The target is ER membrane complex subunit 8 from Perkinsus, possibly a single domain of it.

Target sequence: MAPTRQTFTLEAYAKPQLHAVKHQQDDVIGVLLGTSEDTVTEAVPLFHCGIVGTPVMKLGLSLVDAYCQKKELKVVALYTSAAKPTPVVRQMATALGKYSAVIIYCMQVRSKKVTMVGYSPDGLRKDSPDCSVAAPEGADEKVVEMISAASYADLYDLDDHLHDPSRDIFDNNLAGAE

Starting minibinder sequence: PSPAERARRARNARDRAVYMRVRIIFFQLLADVKGDSPGDLARKAQLEDQIAVTERWIRGIDAED

Backbone model:
Amino acid sequence: MAPTRQTFTLEAYAKPQLHAVKHQQDDVIGVLLGTSEDTVTEAVPLFHCGIVGTPVMKLGLSLVDAYCQKKELKVVALYTSAAKPTPVVRQMATALGKYSAVIIYCMQVRSKKVTMVGYSPDGLRKDSPDCSVAAPEGADEKVVEMISAASYADLYDLDDHLHDPSRDIFDNNLAGAE
Amino acid sequence: PSPAERARRARNARDRAVYMRVRIIFFQLLADVKGDSPGDLARKAQLEDQIAVTERWIRGIDAED
């Protein structure tokens, strides 16, 4: 398998971890966006409720598609805090399947450290150890600061928006990224 | 009503409210497709299909109550 290495901005690196920390009792799901397959510039949190009905999943993908079209971005990966790709995550990857380079990252945030394990788009092949994330210098320390400051409290996903329409999922401004 | 039936009705009410909001957002996305290119028409058709699917889920919930 060819190695895959994606470079993350601080915001795109931090948001999935904050999303997972906010919802420690659930598996979170979101998308990672970039201008190329090698670069991740944005993260869009989508779900934390565990069970995702088909209309909600399709809405999330449709909103992401509209946002990407408007901003000239593309989906380059999915992320989840599940230990392995779940059926829902695999279904979402299939819906995005015209992007054969869409990686599934299974992310674990433990003791203020993150482990990301990449999977092929079908969710069946683990691409470790060659599937790696290049974070900005000092990014892990900044994420620890954001967690300590409870910056995740203001991070909303699509589940939050469907309950409270005033919560925007695309323009989340993280206090730590100020 | 049993405790299990009360729980089911509560879940259905919550899910129905969510699907109603999903439906509204799909209508907003549909209205945002301004052009008539073949790509735009395909996107409109896809959004109309998702609205219909969402409405079917709502009707399914209503049929249980």

All structures and binding outcomes here are predicted by a computer model of the interface, not measured.

What happens when the starting binder, our first baseline, receives V18E in helix 1?

Result: The design scores about the same, so the edit is dropped. V18 rests against target L162. Glutamate keeps that contact and reaches target V56, but lies near target D159, where repulsion between like charges may cancel any gain.

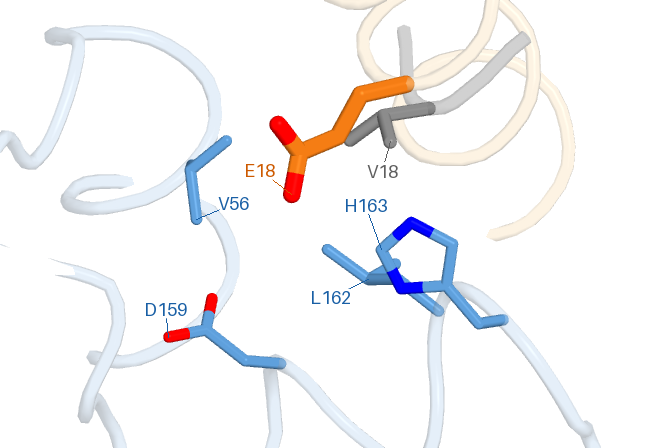
V18E near target V56, D159, L162 and H163, with the old side chain gray, the new one orange and target residues blue. Here and below, any dashes link polar atoms that lie close in one sampled model; a bond that most other predictions lack is treated as absent in the text.

How does the binder fare with three aromatic positions edited, Y19R, F26Y and W57Q?

Result: It is predicted to bind worse. In the baseline, Y19 touches target P55 and V56, F26 meets target K58 and L59, and W57 covers target G53, T54 and P55. More polar replacements may suit this surface poorly, though the model cannot place the design reliably.

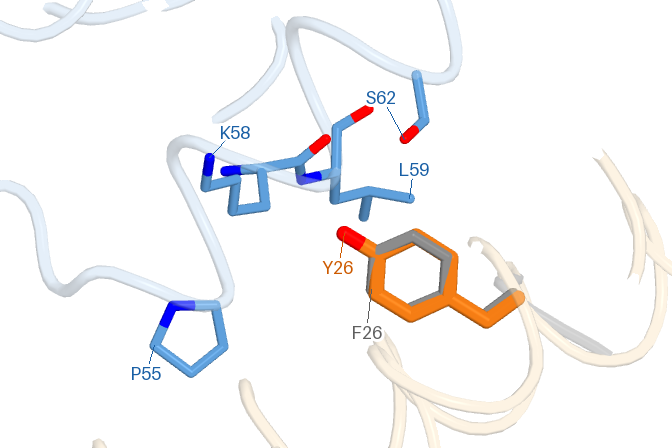
F26Y overlaid on the baseline pose, with target P55, K58, L59 and S62.

What about R21M alone, in helix 1?

Result: The calculation disfavors it. R21 lies against target L162 and H163 and donates a hydrogen bond to the L162 backbone. Methionine cannot supply that bond, a possible explanation, although its own contacts are uncertain.

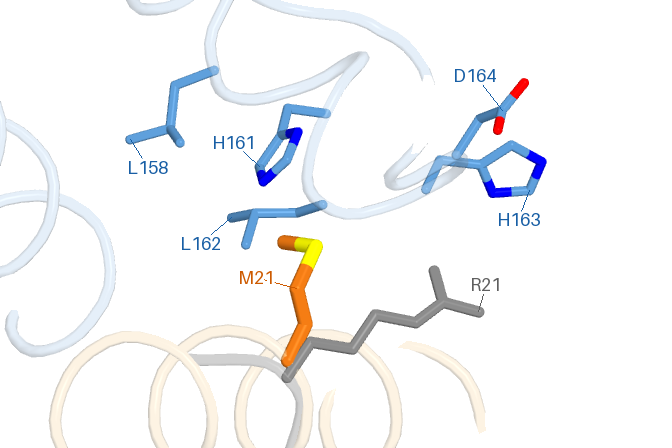
R21M overlaid on the baseline pose, with target L158 and H161 through D164.

And if R21M comes with Y19L and Q50N?

Result: This design scores below the baseline. Besides removing arginine's hydrogen-bonding group, it shortens the side chains that meet target P55 and V56 (Y19) and target K58 (Q50). No dependable pose emerges to show which change matters.

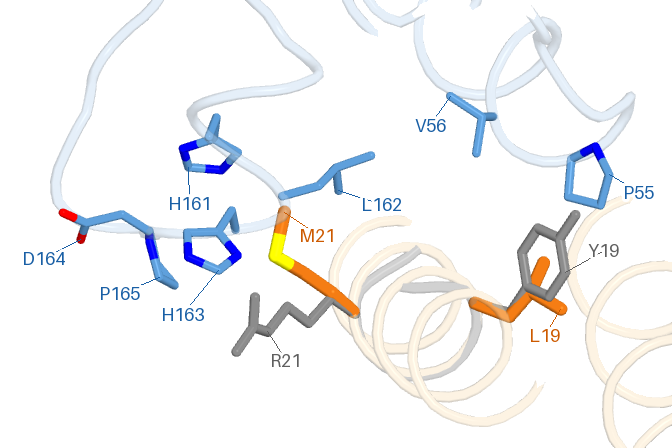
R21M and Y19L overlaid on the baseline pose, near target P55, V56, L162 and H163.

What does V53E do in helix 2?

Result: The design is predicted to bind better and becomes the baseline. Valine had no lasting contact, whereas the longer glutamate lies against target K58 and forms a salt bridge with it. That pairing seems to outweigh the loss of binder V18's contact with target L162.

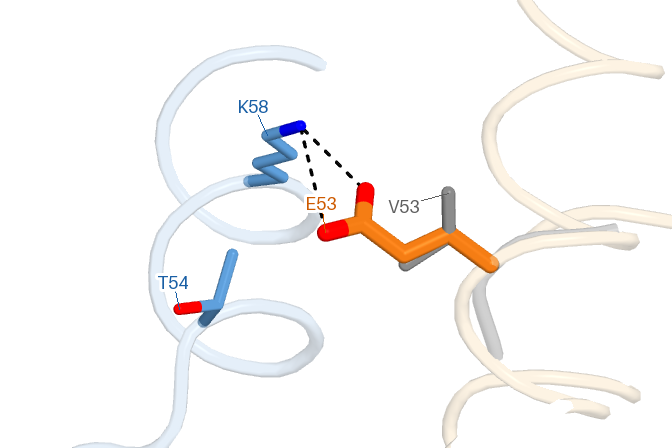
V53E beside target T54 and K58.

With E53 in place, how does R21M fare?

Result: It scores level with the baseline and is not kept. Methionine gives up the backbone hydrogen bond to target L162 but sits against that residue and target P165. Perhaps the new salt bridge makes this bond more dispensable.

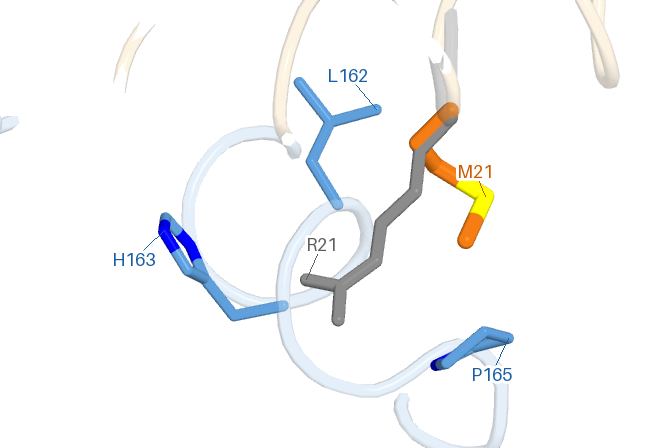
R21M beside target L162, H163 and P165.

What follows from combining F26M, L29F and R43Q?

Result: By the model, binding is far less likely. In the baseline, F26 touches target K58 and L59, L29 meets target L63, and R43 hydrogen-bonds to target Q69. Reshaping the hydrophobic pair and shortening the arginine may spoil the fit, but the new pose is too uncertain to tell.

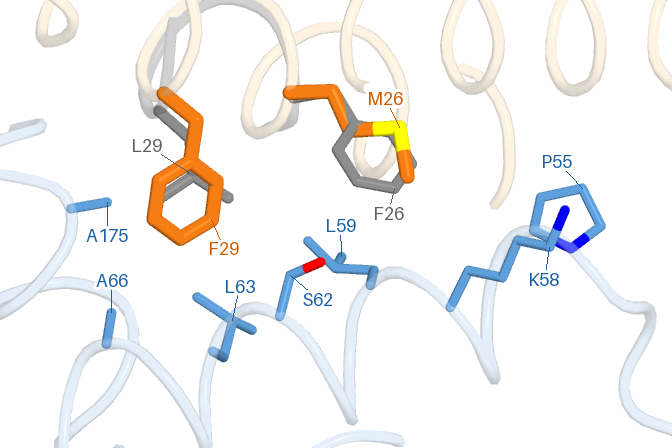
L29F and F26M near target K58, L59, S62 and L63.

How about F26K, Q50R and E53L together?

Result: The calculation strongly disfavors them. Leucine cannot keep E53's salt bridge to target K58, while positive charges replace both the ring beside that lysine and the glutamine bonded to target S62. Repulsion is plausible, though there is no reliable pose to support it.

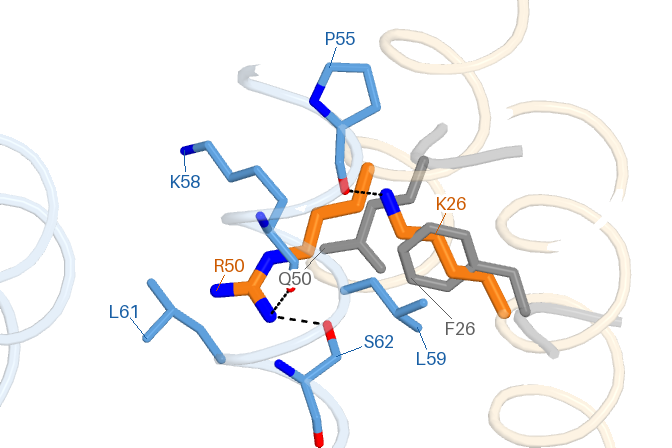
F26K and Q50R near target K58, L59, L61 and S62.

What if I25D puts a charge in helix 1?

Result: The design scores far above the baseline and replaces it. Isoleucine simply leaned on target L59. Aspartate preserves that contact and adds a hydrogen bond to target H161, suggesting that a short acceptor suits the histidine bordering this hydrophobic patch.

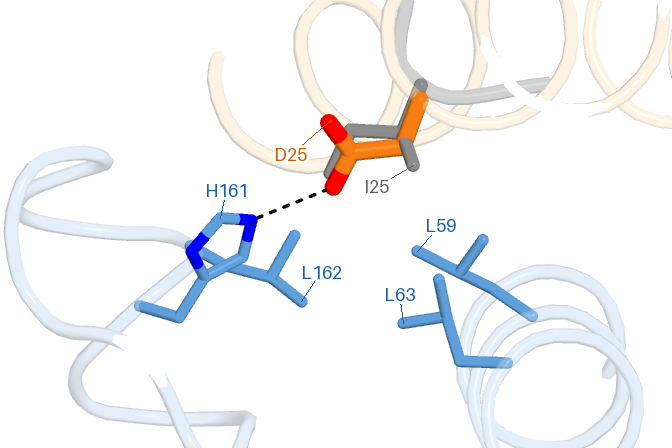
I25D among target L59, L63, H161 and L162.

Where do D15I, Y19L and D25Y take this baseline?

Result: Predicted binding is much worse. The edits at 15 and 19 lose their contacts with target V52, including Y19's hydrogen bond to its backbone, and binder L29 leaves target S62. Y25 still bonds to target H161 and also reaches target L162, so the H161 bond alone seems insufficient.

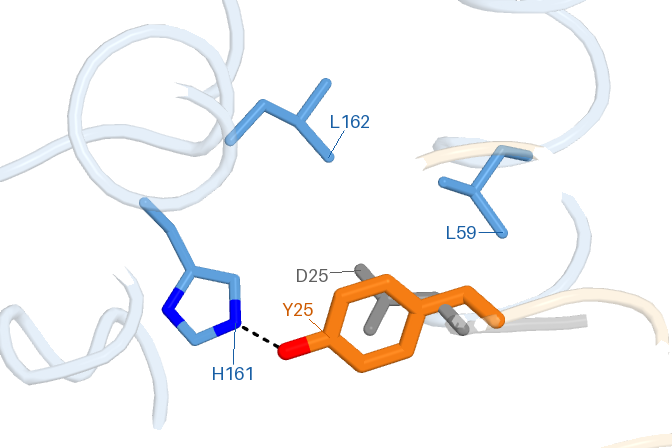
D25Y beside target L59, H161 and L162.

What is the effect of D25A, E53Y and W57V?

Result: The design scores far below the baseline. A25 loses the bond to target H161, Y53 trades the salt bridge for contact with target T54 and P55, and V57 only grazes that proline. Binder D15 and Y19 also disengage from target V52. Any of these losses could contribute.

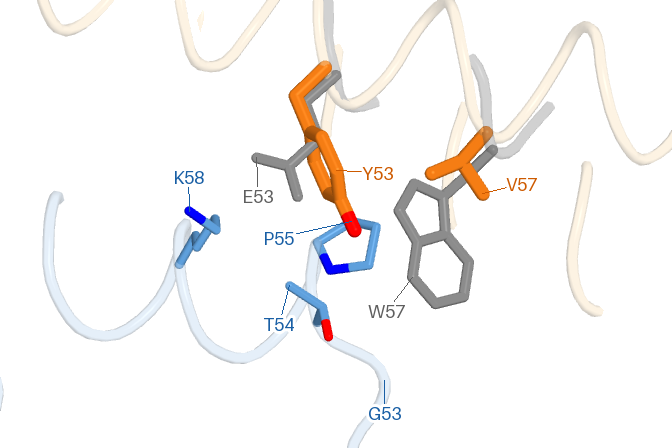
E53Y and W57V with target G53, T54, P55 and K58.

How does the model respond to L47Y in helix 2?

Result: It finds binding much less likely. L47 has no persistent partner on the target and the edited binder cannot be placed with confidence, so the contacts leave this drop unexplained.

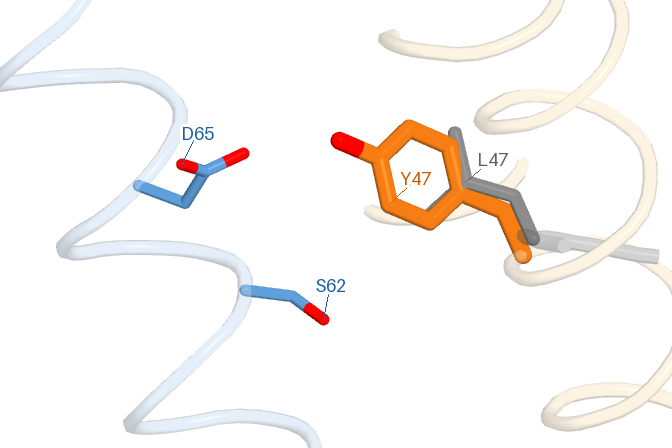
L47Y overlaid on the baseline pose, with target S62 and D65.

What comes of R21M, D25L and Q50N?

Result: Predicted binding is essentially unchanged, and the baseline stays. M21 still touches target L162, L25 keeps target L59 but loses the bond to target H161, and N50 shifts from target S62 to K58. A gain at one position could be masking a loss at another.

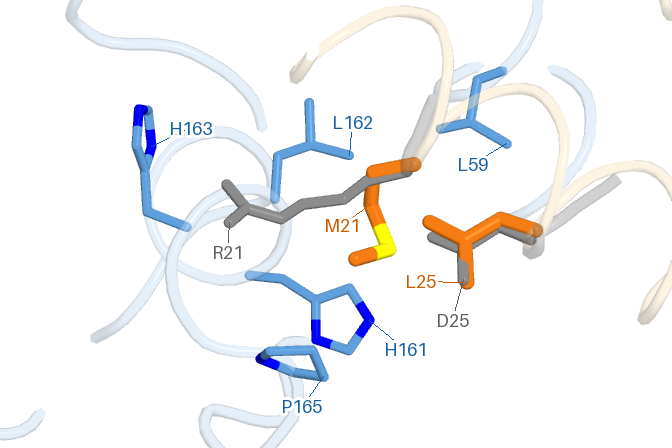
D25L and R21M near target L59, H161, L162 and P165.

What does D15L change in helix 1?

Result: The calculation has no clear preference, so D15 remains. Both side chains touch target V52, which suggests that this contact does not depend on charge.

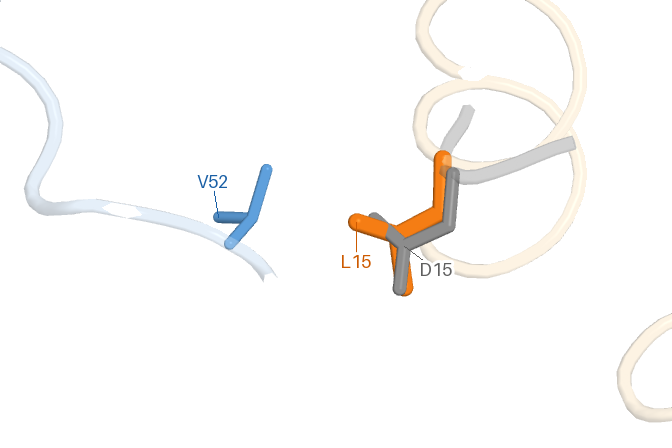
D15L beside target V52.

How does Q50N, in helix 2, do by itself?

Result: It is favored by the calculation and carried forward. The shorter amide exchanges a hydrogen bond to target S62 for contact with target K58, while binder D15 leaves target V52. Asparagine may fit better beside the salt bridge, a benefit that other edits could have hidden earlier.

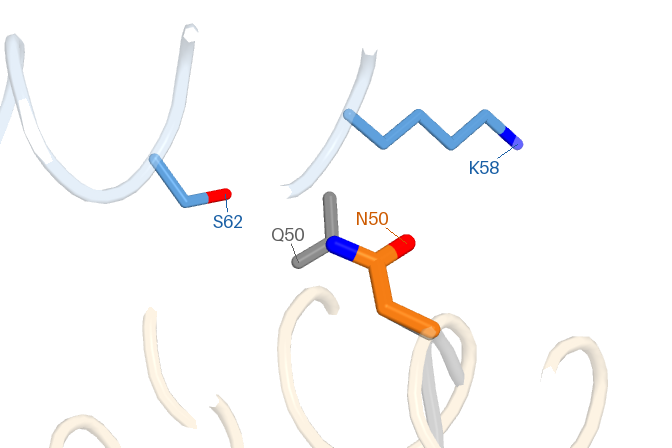
Q50N with target K58 and S62.

What happens with F26L in helix 1?

Result: The design scores on a par with the baseline, which keeps F26. Leucine loses contact with target K58 but holds target L59, so an aromatic ring appears unnecessary here.

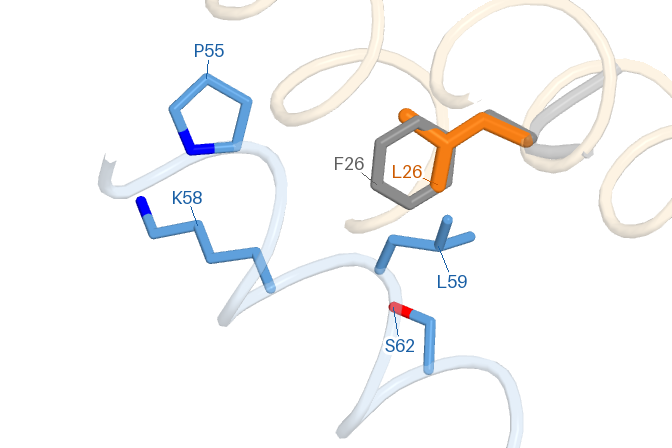
F26L near target P55, K58, L59 and S62.

And what of Y19L, R21Q and L47Y in combination?

Result: The design is more likely to bind, by the model, and all three edits are kept. L19 retains only target P55, and Q21 stays against target L162 and P165, both losing their hydrogen bonds to the target backbone. Y47 brushes target S62, as leucine did, and also A66.

Elsewhere, binder D15, V18 and R43 gain contacts with target V52, H163 and Q69, respectively, so the binder may settle differently. No single edit can take the credit, and the contacts do not explain why L47Y is tolerated here.

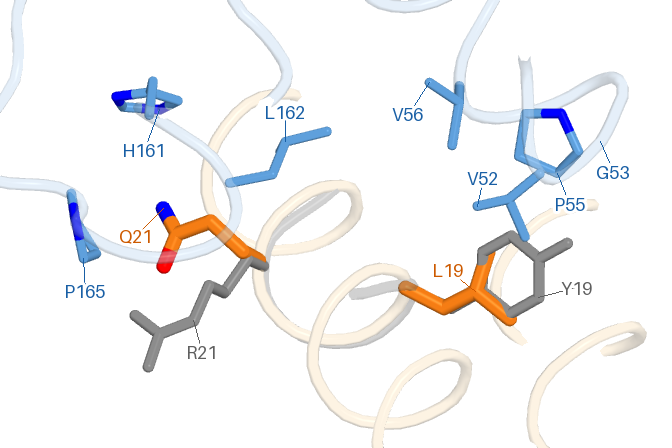
R21Q and Y19L near target V52, P55, V56, L162 and P165.

This design is the best overall. It carries Y19L, R21Q, I25D, L47Y, Q50N and V53E, and is predicted to bind far better than the start, with a confidently modelled interface.

Final sequence: PSPAERARRARNARDRAVLMQVRIDFFQLLADVKGDSPGDLARKAQYEDNIAETERWIRGIDAED

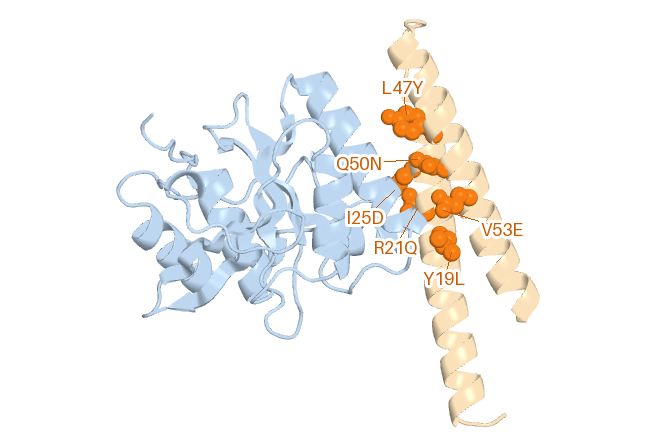
The final complex, with the target pale blue, the binder pale orange and side chains that differ from the start as orange spheres.

Against this target, the predictions favor a hydrophobic center bordered by well-placed polar groups. Binder V22, F26 and L29 cover the target helix around P55, L59 and L63, W57 covers target G53 and P55, and V18 and Q21 meet target L162. Three binder choices are supported by single edits: aspartate at 25 to hydrogen-bond with target H161, glutamate at 53 to pair with target K58, and asparagine at 50 beside that lysine. Binder R43 adds polar links to target D65 and Q69.

Binder positions 15, 18 and 26 each tolerate an alternative, while edits at 19, 21 and 47 need judging alongside the rest of the sequence. The predictions argue against combinations that make the aromatic contacts more polar, bring positive charge near target K58, or remove the salt bridge along with neighboring hydrophobic contacts.